Nanobody design against a MoaF-like protein

A tryptophan on a strand, with tyrosines and glutamates nearby, marks the site studied here on a MoaF-like domain-containing protein from Flammeovirgaceae. Nobody measured binding; every structure and outcome below is a computed prediction.

Target sequence: MNKKDLAGKTLVYAYDNGESYQLDFEEKLVKWTCIAGSAKGYSGTEIYDFAEVAPDILFVSWLEKSREVVSAVFNLNTMKVFCSYVYEMEKHQWEGKIISFSGR

Starting nanobody: QVQLQESGGGLVQAGGSLRLSCAASGNISSAYIMGWYRQAPGKERELVAGILRGVTTNYADSVKGRFTISRDNAKNTVYLQMNSLKPEDTAVYYCAVMYLYYGSSSGVYAYWGQGTQVTVSS

Folding the sequences together gives this model.
């Protein structure tokens, strides 16, 4: 799987802290939207990098406009997500569950 | 501990403008969310405008194009410029800053101001 294969797909997931996200993939850009939690209604569009690091294990990363790198691993075999990012010199690591991964 | 003090509310005619200020007692540049919320009588508190991780803004649909959130980190202050005010904008406006909670359980916690009344007469 490569970025052309991701184009048109949507990924929905929820972190244990109550924040839930939707990613809408294009070939070069990903739109993220917070659909539940404290950040509900916030969204952005970023240039992303992608690798399928093992069968059905997706590694997605992007640079936010705040200059923080967001890195996420989506394991479609276990339906788990793990995310790491740095904000204001503090590392944040979240985990949660994949709700759906679907395409047009 | 952060204490928040809102100012700039009051009575204004429809079509008028107000600028709300939220002064923080300390540095809030690292807040997960900085935002303005409002509560009208008999309604739930709703987001008006917010800044996520210092840069990403969100506005309620009802205020898009009329309200602008901004911040001045040197002054530890968050602003809400409210233009083209309507009677439907009448509410108590609250400033909030929210932080990520860490430890054995993750979450978000918030500091709230006391609120400032905005009344828009027709």
């Amino acid at each position: 799987m490569n970025k052309k294969d991701l184009a048109g797909k949507t990924l929905v997931y929820a972190y244990d802290n109550g924040e839930s996200y939707q990613l809408d993939f294009e070939e070069k850009l990903v739109k993220w939207t917070c659909i539940a939690g404290s950040a509900k209604g916030y969204s952005g569009t970023e240039i992303y990098d992608f690798a399928e690091v093992a069968p059905d294990i997706l590694f997605v990363s992007w640079l936010e406009k705040s200059r923080e790198v967001v890195s996420a691993v989506f394991n479609l075999n276990t339906m788990k997500v793990f995310c790491s990012y740095v904000y204001e010199m503090e590392k944040h690591q979240w985990e949660g569950k994949i709700i759906s991964f679907s395409g047009r | 501990q952060v204490q928040l003090q809102e100012s700039g509310g009051g009575l204004v005619q429809a079509g008028g403008s107000l600028r709300l200020s939220c002064a923080a007692s300390g540095n809030i540049s690292s807040a997960y969310i900085m935002g303005w919320y409002r509560q009208a009588p008999g309604k739930e508190r709703e987001l008006v405008a917010g800044i996520l991780r210092g840069v990403t803004t969100n506005y309620a649909d009802s205020v898009k194009g009329r309200f602008t959130i901004s911040r001045d980190n040197a002054k530890n202050t968050v602003y809400l410029q409210m233009n083209s005010l309507k009677p439907e904008d009448t509410a108590v406006y609250y400033c909030a800053v929210m932080y990520l909670y860490y430890g054995s359980s993750s979450g978000v916690y918030a500091y709230w101001g006391q609120g400032t009344q905005v009344t828009v007469s027709s």

Numbering runs sequentially along each chain, without an antibody scheme. Every change is made in the nanobody, the binder, and each variant is built on and compared with the incumbent, the best design so far.

At the start, the binder's CDR2 loop lies across target W32 and Y42 and forms a salt bridge with target E64. CDR1 meets target Y87, and CDR3 reaches target H92 and W94.

Q: Is the variant with A31→V, R53→M and N58→Y predicted to hold the target more tightly?

A: Seemingly not; its grip loosens. In the incumbent, the backbone of A31 in CDR1 hydrogen-bonds to target Y87. In CDR2, R53 pairs with target E64 and leans on Y87, while N58 rests against target G41 and Y42. Methionine cannot form that salt bridge, but the variant has no reliable placement, so the cause stays open.

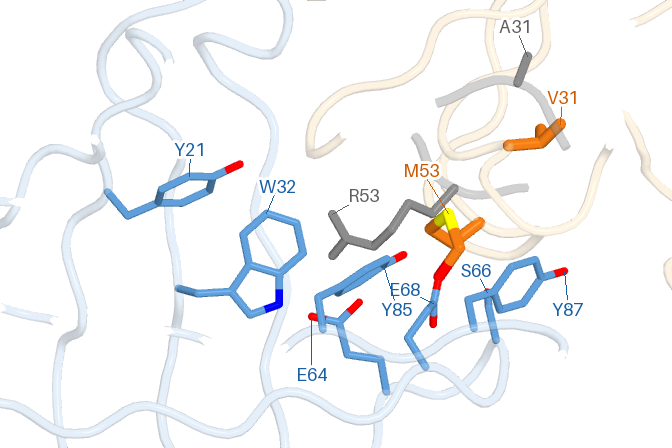
R53→M and A31→V near target E64 and Y87, with old side chains gray, new ones orange and target residues blue. Only one of the repeated predictions is pictured each time, with dashes for its possible hydrogen bonds; a bond that most other predictions lack is treated as absent in the text.

Q: If we make G50→R, R53→Y and G107→A, do we lose predicted affinity?

A: Yes, it falls sharply. G50 in CDR2 only grazes target Y42, and G107 in CDR3 grazes target N17. Replacing glycines adds bulk and restricts the backbone, and R53 gives up its charge too. Any of these could matter, since the model cannot settle on a bound arrangement.

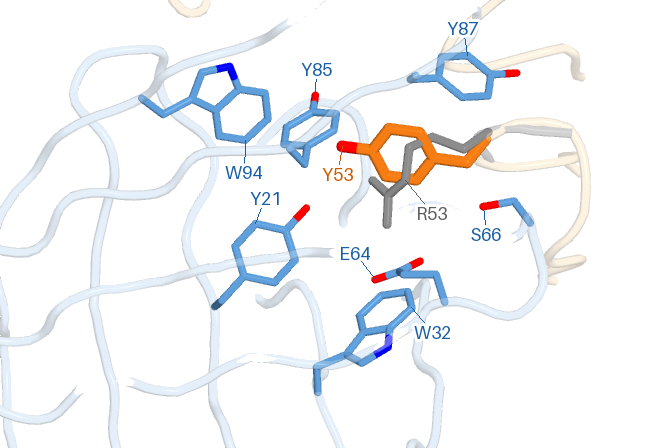
R53→Y near target E64 and Y87, with the variant laid onto the earlier design's pose.

Q: Pick the word for predicted binding with R53→Y alone: stronger or weaker?

A: Weaker. Tyrosine cannot reproduce arginine's salt bridge with target E64, which may contribute to the loss. The variant's position on the target is too uncertain to show what the ring does instead.

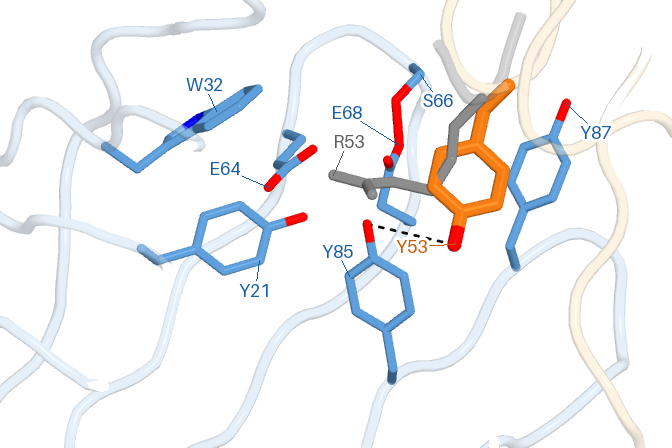
R53→Y beside target E64, Y85 and Y87.

Q: Is the T56→Y variant expected to retain less affinity than the incumbent?

A: No, it holds far more and becomes the incumbent. In CDR2, threonine touches just target W32. Tyrosine keeps that contact, extends to target G44, E64 and K65, and hydrogen-bonds to target E46 and the backbone of K65. A broad ring with a polar tip appears to suit this mixed surface, outweighing the loss of binder Y32's contact with target W94 and binder G54's backbone bond to target Y87.

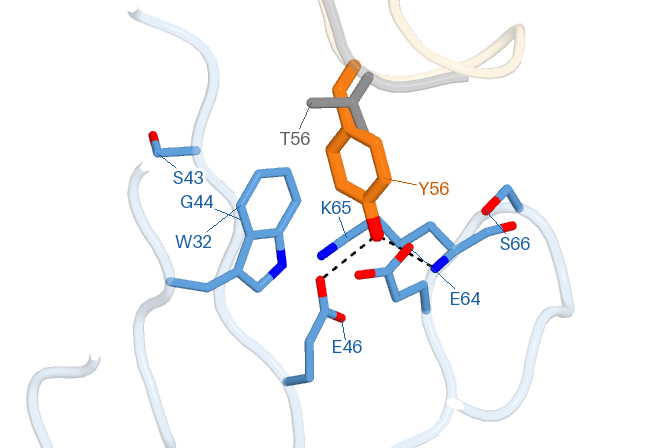
T56→Y among target W32, G44, E46, E64 and K65.

Q: Do Y56→I, Y102→L and G103→T tighten the modelled hold?

A: Seemingly not; it loosens. Isoleucine touches target W32 and Y42 but lacks tyrosine's reach and both hydrogen bonds, and binder V55 leaves target K65. In CDR3, L102 loses the contact Y102 has with target E90, while position 103 makes no lasting contact either way. Position 56 is the likeliest cause, though it is not tested alone.

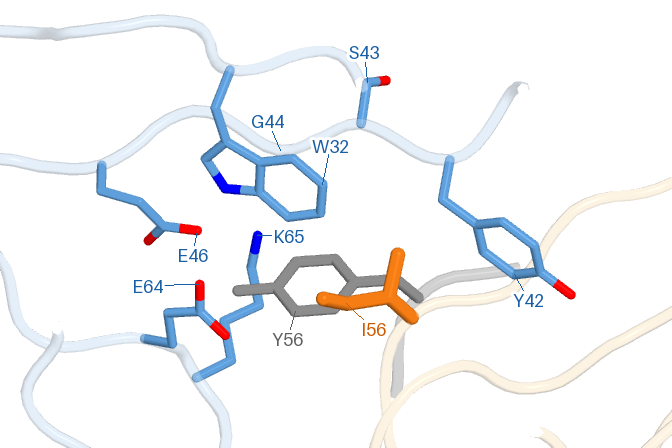
Y56→I near target W32, Y42, E46 and K65.

Q: If we make G50→M, R53→V and G54→F, does predicted affinity drop?

A: Yes, steeply. Two CDR2 glycines with little or no target contact become large residues, and valine cannot pair with target E64 as R53 does. Crowding or a distorted loop is plausible, but no dependable complex emerges to confirm either.

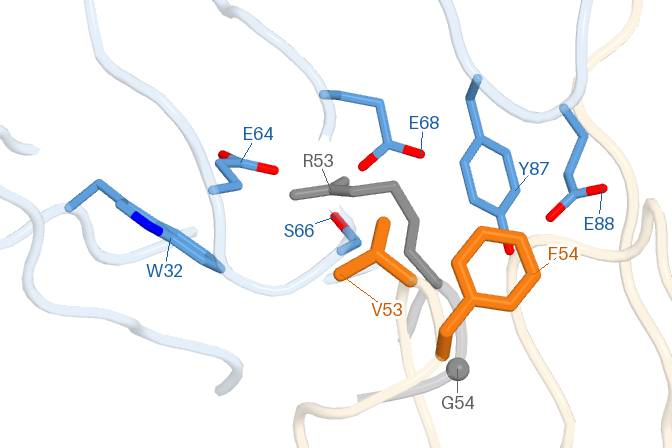
R53→V and G54→F near target E64 and Y87, with the variant laid onto the earlier design's pose.

Q: Is computed binding stronger or weaker with L52→I, Y56→F and Y102→Q?

A: Much weaker. In the incumbent, L52 of CDR2 nestles against target W32, A39 and Y42, and Y102 touches target E90. Isoleucine branches closer to the backbone than leucine, and phenylalanine lacks the hydroxyl of Y56. Even these similar-looking side chains may fit differently, but the variant's placement is too doubtful to say how.

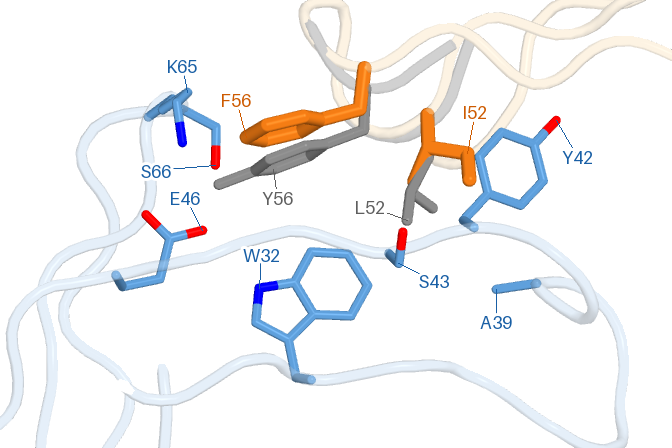
Y56→F and L52→I near target W32, Y42 and E46, with the variant laid onto the earlier design's pose.

Q: Does the R53→F variant retain less predicted affinity than the incumbent?

A: No, it retains about the same, and the incumbent stays. The salt bridge with target E64 goes, but the ring lies against target Y85 and Y87, so aromatic contact may compensate. The bridge therefore looks dispensable here. The earlier R53→Y differs by a hydroxyl and also lacks Y56 in its background, so the two results are not directly comparable.

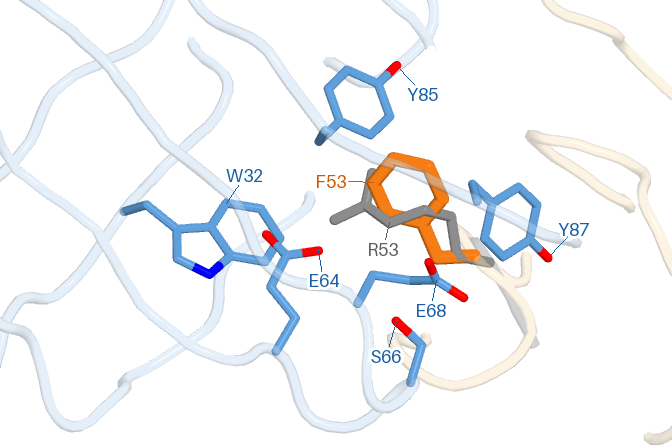
R53→F beside target E64, Y85 and Y87.

Q: Should the variant with Y56→T, N58→T and L100→E grip more tightly, according to the model?

A: Seemingly not; it loosens greatly. T56 only skims target S43, K65 and S66, and T58 keeps target Y42 but loses G41. In CDR3, E100 hydrogen-bonds to target Y85, which leucine merely brushes. The binder shifts, bringing its L47 onto target G41 and Y42 and its L52 off target A39. The new contacts apparently cannot replace the lost ones.

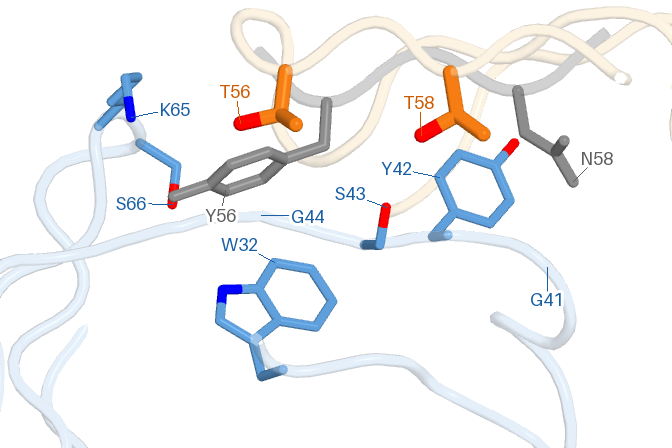
Y56→T and N58→T near target W32, G41, Y42 and K65.

Q: If we make Y56→T, S106→D and G107→S, do we lose modelled affinity?

A: Yes, a great deal. Position 56 is reduced to touching target W32 and Y42. In CDR3, position 106 trades target N17 for contact and a hydrogen bond with target W94, and S107 just reaches N17. Binder G54 regains its backbone bond to target Y87. Given the large benefit of T56→Y alone, its reversal probably dominates.

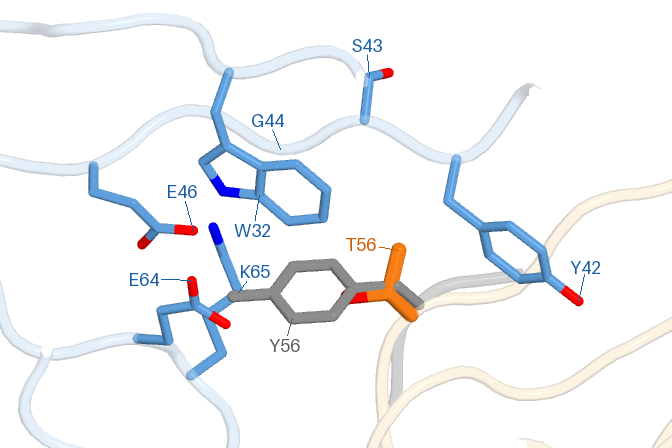
Y56→T near target W32, Y42 and E46.

Q: Which word fits predicted binding after L52→Y: stronger or weaker?

A: Weaker. Tyrosine keeps leucine's contacts with target W32, A39 and Y42 and adds a hydrogen bond to target Y21. Binder Y32, R53 and G54 also gain contacts, with target E19, Y85 and Y87 respectively. These gains do not explain the decline; perhaps the ring is an awkward fit where leucine sits comfortably.

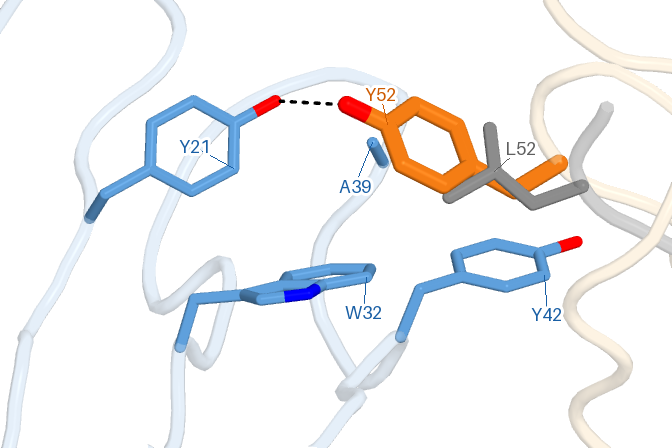
L52→Y among target Y21, W32, A39 and Y42.

Q: With Y32→R, Y56→V and N58→L, is less affinity expected than with the incumbent?

A: Yes, far less. Y32 in CDR1 has only glancing contact with target S38, A39 and Y87. Valine is too short to span the surface Y56 covers, and leucine removes N58's polar group beside target G41 and Y42. With no trustworthy bound structure, these effects cannot be separated.

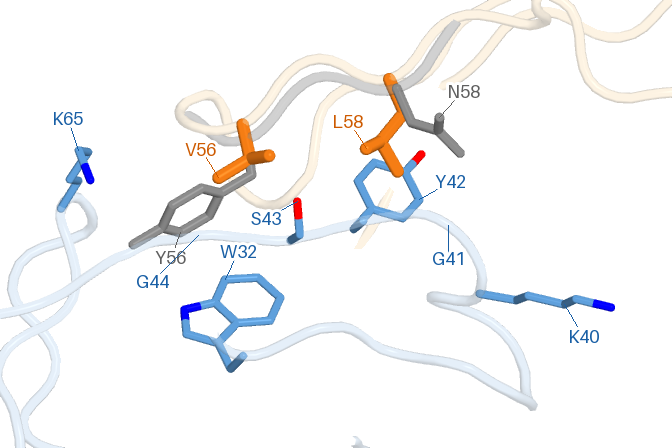
Y56→V and N58→L near target W32, G41 and Y42, with the variant laid onto the earlier design's pose.

Q: Do Y56→F, Y101→F and G103→L give a tighter predicted hold?

A: Seemingly not; the grip slackens. Phenylalanine still covers target W32, G44, E64 and K65, but both hydrogen bonds vanish. CDR3 positions 101 and 103 have no stable target contact before or after. This points to the hydroxyl of Y56, although an indirect effect through CDR3 remains possible.

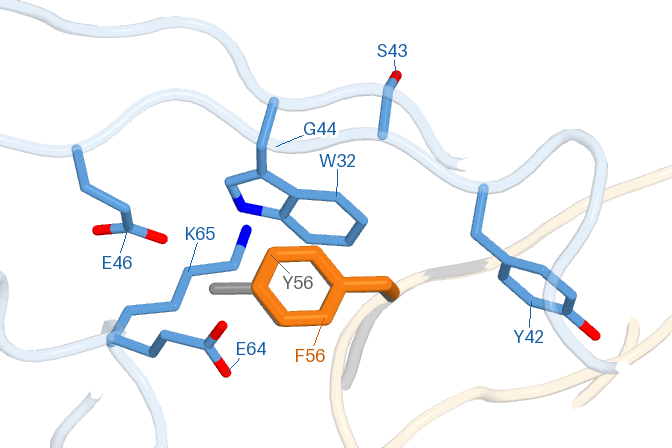
Y56→F beside target W32, E46 and K65.

Q: If we make Y101→G, Y102→K and V108→I, does computed affinity suffer?

A: No, we gain affinity, and all three CDR3 changes enter the incumbent. G101 brushes target H92, where tyrosine has no steady partner. K102 turns a simple contact with target E90 into a salt bridge. I108 presses against target E19 and S38, whereas valine hardly reaches S38. Binder Y32 also gains a hydrogen bond to target E19, and binder S29 a backbone bond to target Y87. Charge pairing and closer fit may both help.

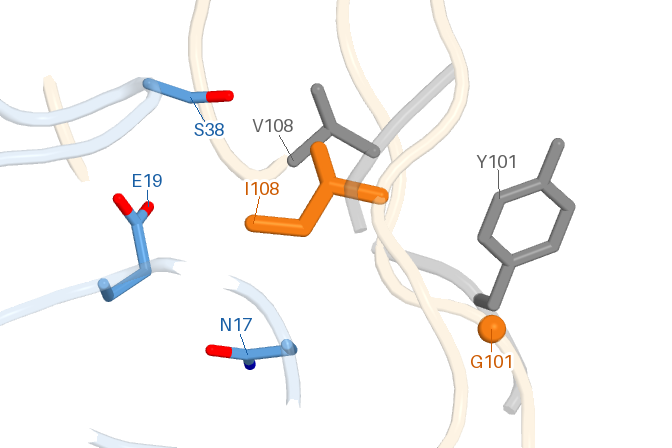
V108→I and Y101→G, with target N17, E19 and S38.

Q: Stronger or weaker: what is predicted for Y56→K, S104→K and S105→R?

A: Much weaker. K56 touches target W32 and forms a salt bridge with E46, but gives up tyrosine's other contacts. In CDR3, the serines' faint contacts with target Q93, W94, E95 and D16 disappear. Binder R53 gains a bridge to target E68, while binder S29, Y32 and V55 lose contacts. Adding positive charge near acidic residues seems a poor substitute for fit.

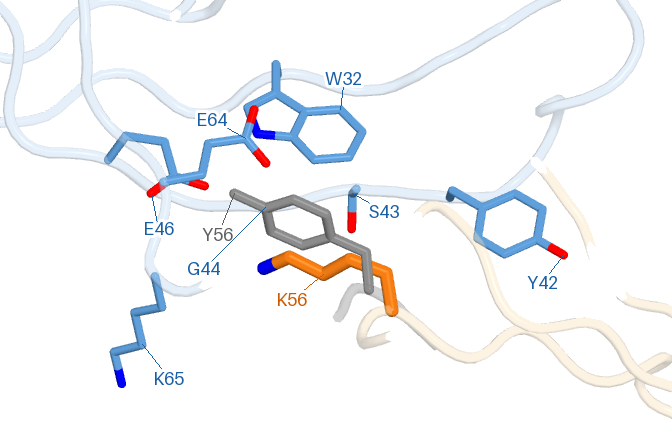
Y56→K near target W32, E46 and E64.

Q: Is the L52→S variant predicted to keep less affinity than the incumbent?

A: Yes, far less. Serine retains target Y42 but loses W32 and A39. Binder S29 and Y32 lose their bonds to target Y87 and E19, although binder L100 and S106 pick up target Y87 and N17. A small polar residue probably leaves this hydrophobic spot underfilled. Since tyrosine also does worse, a medium-sized nonpolar side chain appears to suit it.

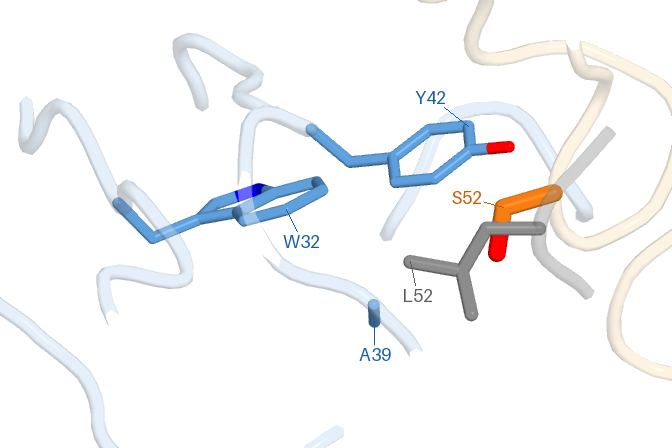
L52→S among target W32, A39 and Y42.

Q: Is the variant with Y32→E, L100→Y and G103→S expected to hold on more tightly?

A: Seemingly yes, and it becomes the incumbent. Position 32 leaves target E19, A39 and W94 to lie against target Y85 and Y87, hydrogen-bonding to Y85. Y100 takes over the hydrogen bond to target E19 and keeps leucine's contact with W94, though not H92. S103 only grazes target Q93 and W94. Binder G101 and K102 gain backbone bonds to target H92 and Q93, while binder S29 and A31 lose theirs to target Y87. The combination may seat CDR3 better along the target's strand.

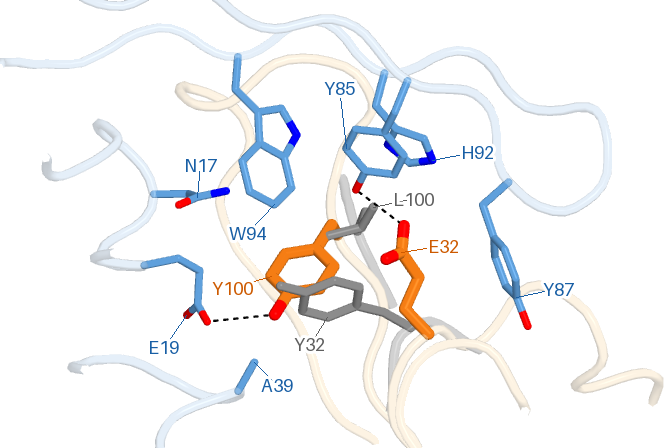
Y32→E and L100→Y near target E19, Y85, Y87 and W94.

Q: If we make S30→E, I51→T and Y56→L, do we give up predicted affinity?

A: Yes, it falls a long way. S30 in CDR1 rests on target E88, so glutamate there could be repelled. I51 in CDR2 scarcely meets target Y42, and leucine at 56 offers neither ring nor hydroxyl. These remain suspicions, because the model cannot place the variant with confidence.

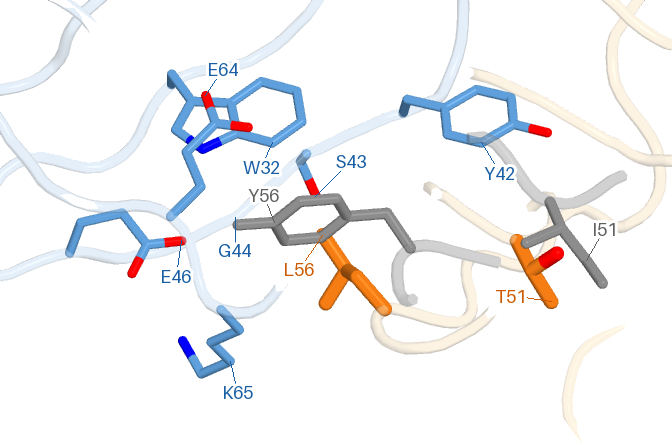
Y56→L and I51→T near target W32, Y42 and E46.

Q: Is modelled binding stronger or weaker with I51→K, Y56→F and N58→T?

A: Much weaker. F56 again keeps the ring's contacts without the hydrogen bonds. K51 gains a backbone bond to target Y42, and T58 stays against Y42 while bonding to the backbone of target G41 instead of K40. Binder E32 also ends up near the like-charged target E68. The missing hydroxyl and this repulsion may both contribute.

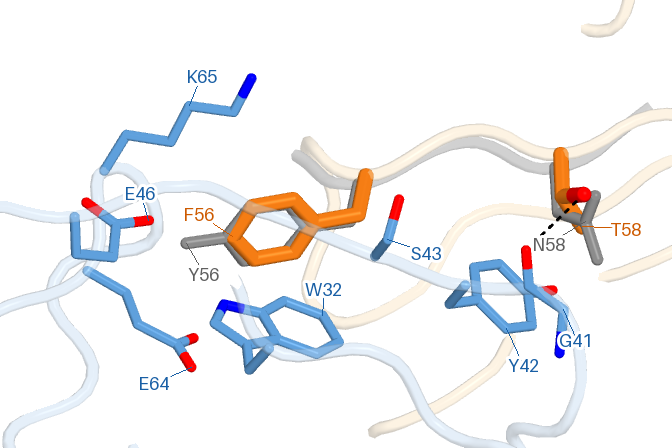
Y56→F and N58→T near target W32, G41, Y42 and E46.

The best design overall carries Y32→E, T56→Y, L100→Y, Y101→G, Y102→K, G103→S and V108→I. It is predicted to bind far better than the starting nanobody, with a confidently modelled interface.

Final nanobody: QVQLQESGGGLVQAGGSLRLSCAASGNISSAEIMGWYRQAPGKERELVAGILRGVYTNYADSVKGRFTISRDNAKNTVYLQMNSLKPEDTAVYYCAVMYYGKSSSSGIYAYWGQGTQVTVSS

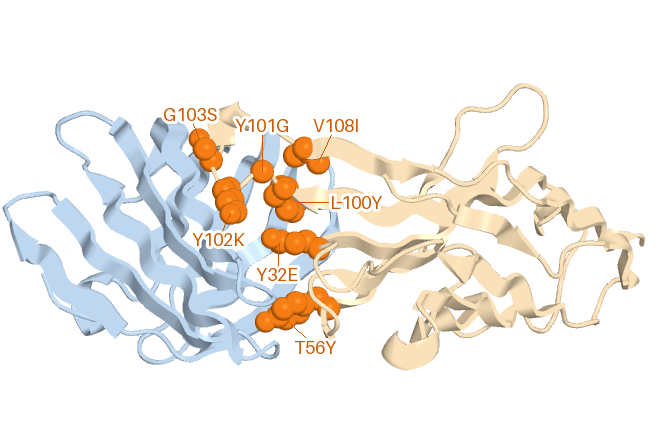
The whole final complex, with the target pale blue, the binder pale orange and side chains that differ from the start as orange spheres.

The predictions favor, above all, a CDR2 that fits around target W32. Binder position 56 wants tyrosine, whose ring covers W32 and its neighbors and whose hydroxyl can bond to target E46 and the K65 backbone. Every variant replacing it does worse, though always alongside other changes. Position 52 prefers leucine against target W32, A39 and Y42. Position 53 accepts arginine, paired with target E64, or phenylalanine, against target Y85 and Y87.

Further support, found only in combinations, comes from binder E32 at target Y85, binder Y100 and I108 around target E19, and CDR3 backbone bonds to target H92 and Q93. The predictions argue against serine or tyrosine at 52 and, less conclusively, against bulky replacements for the CDR2 glycines. An added hydrogen bond or salt bridge is no reason to give up the fit around target W32.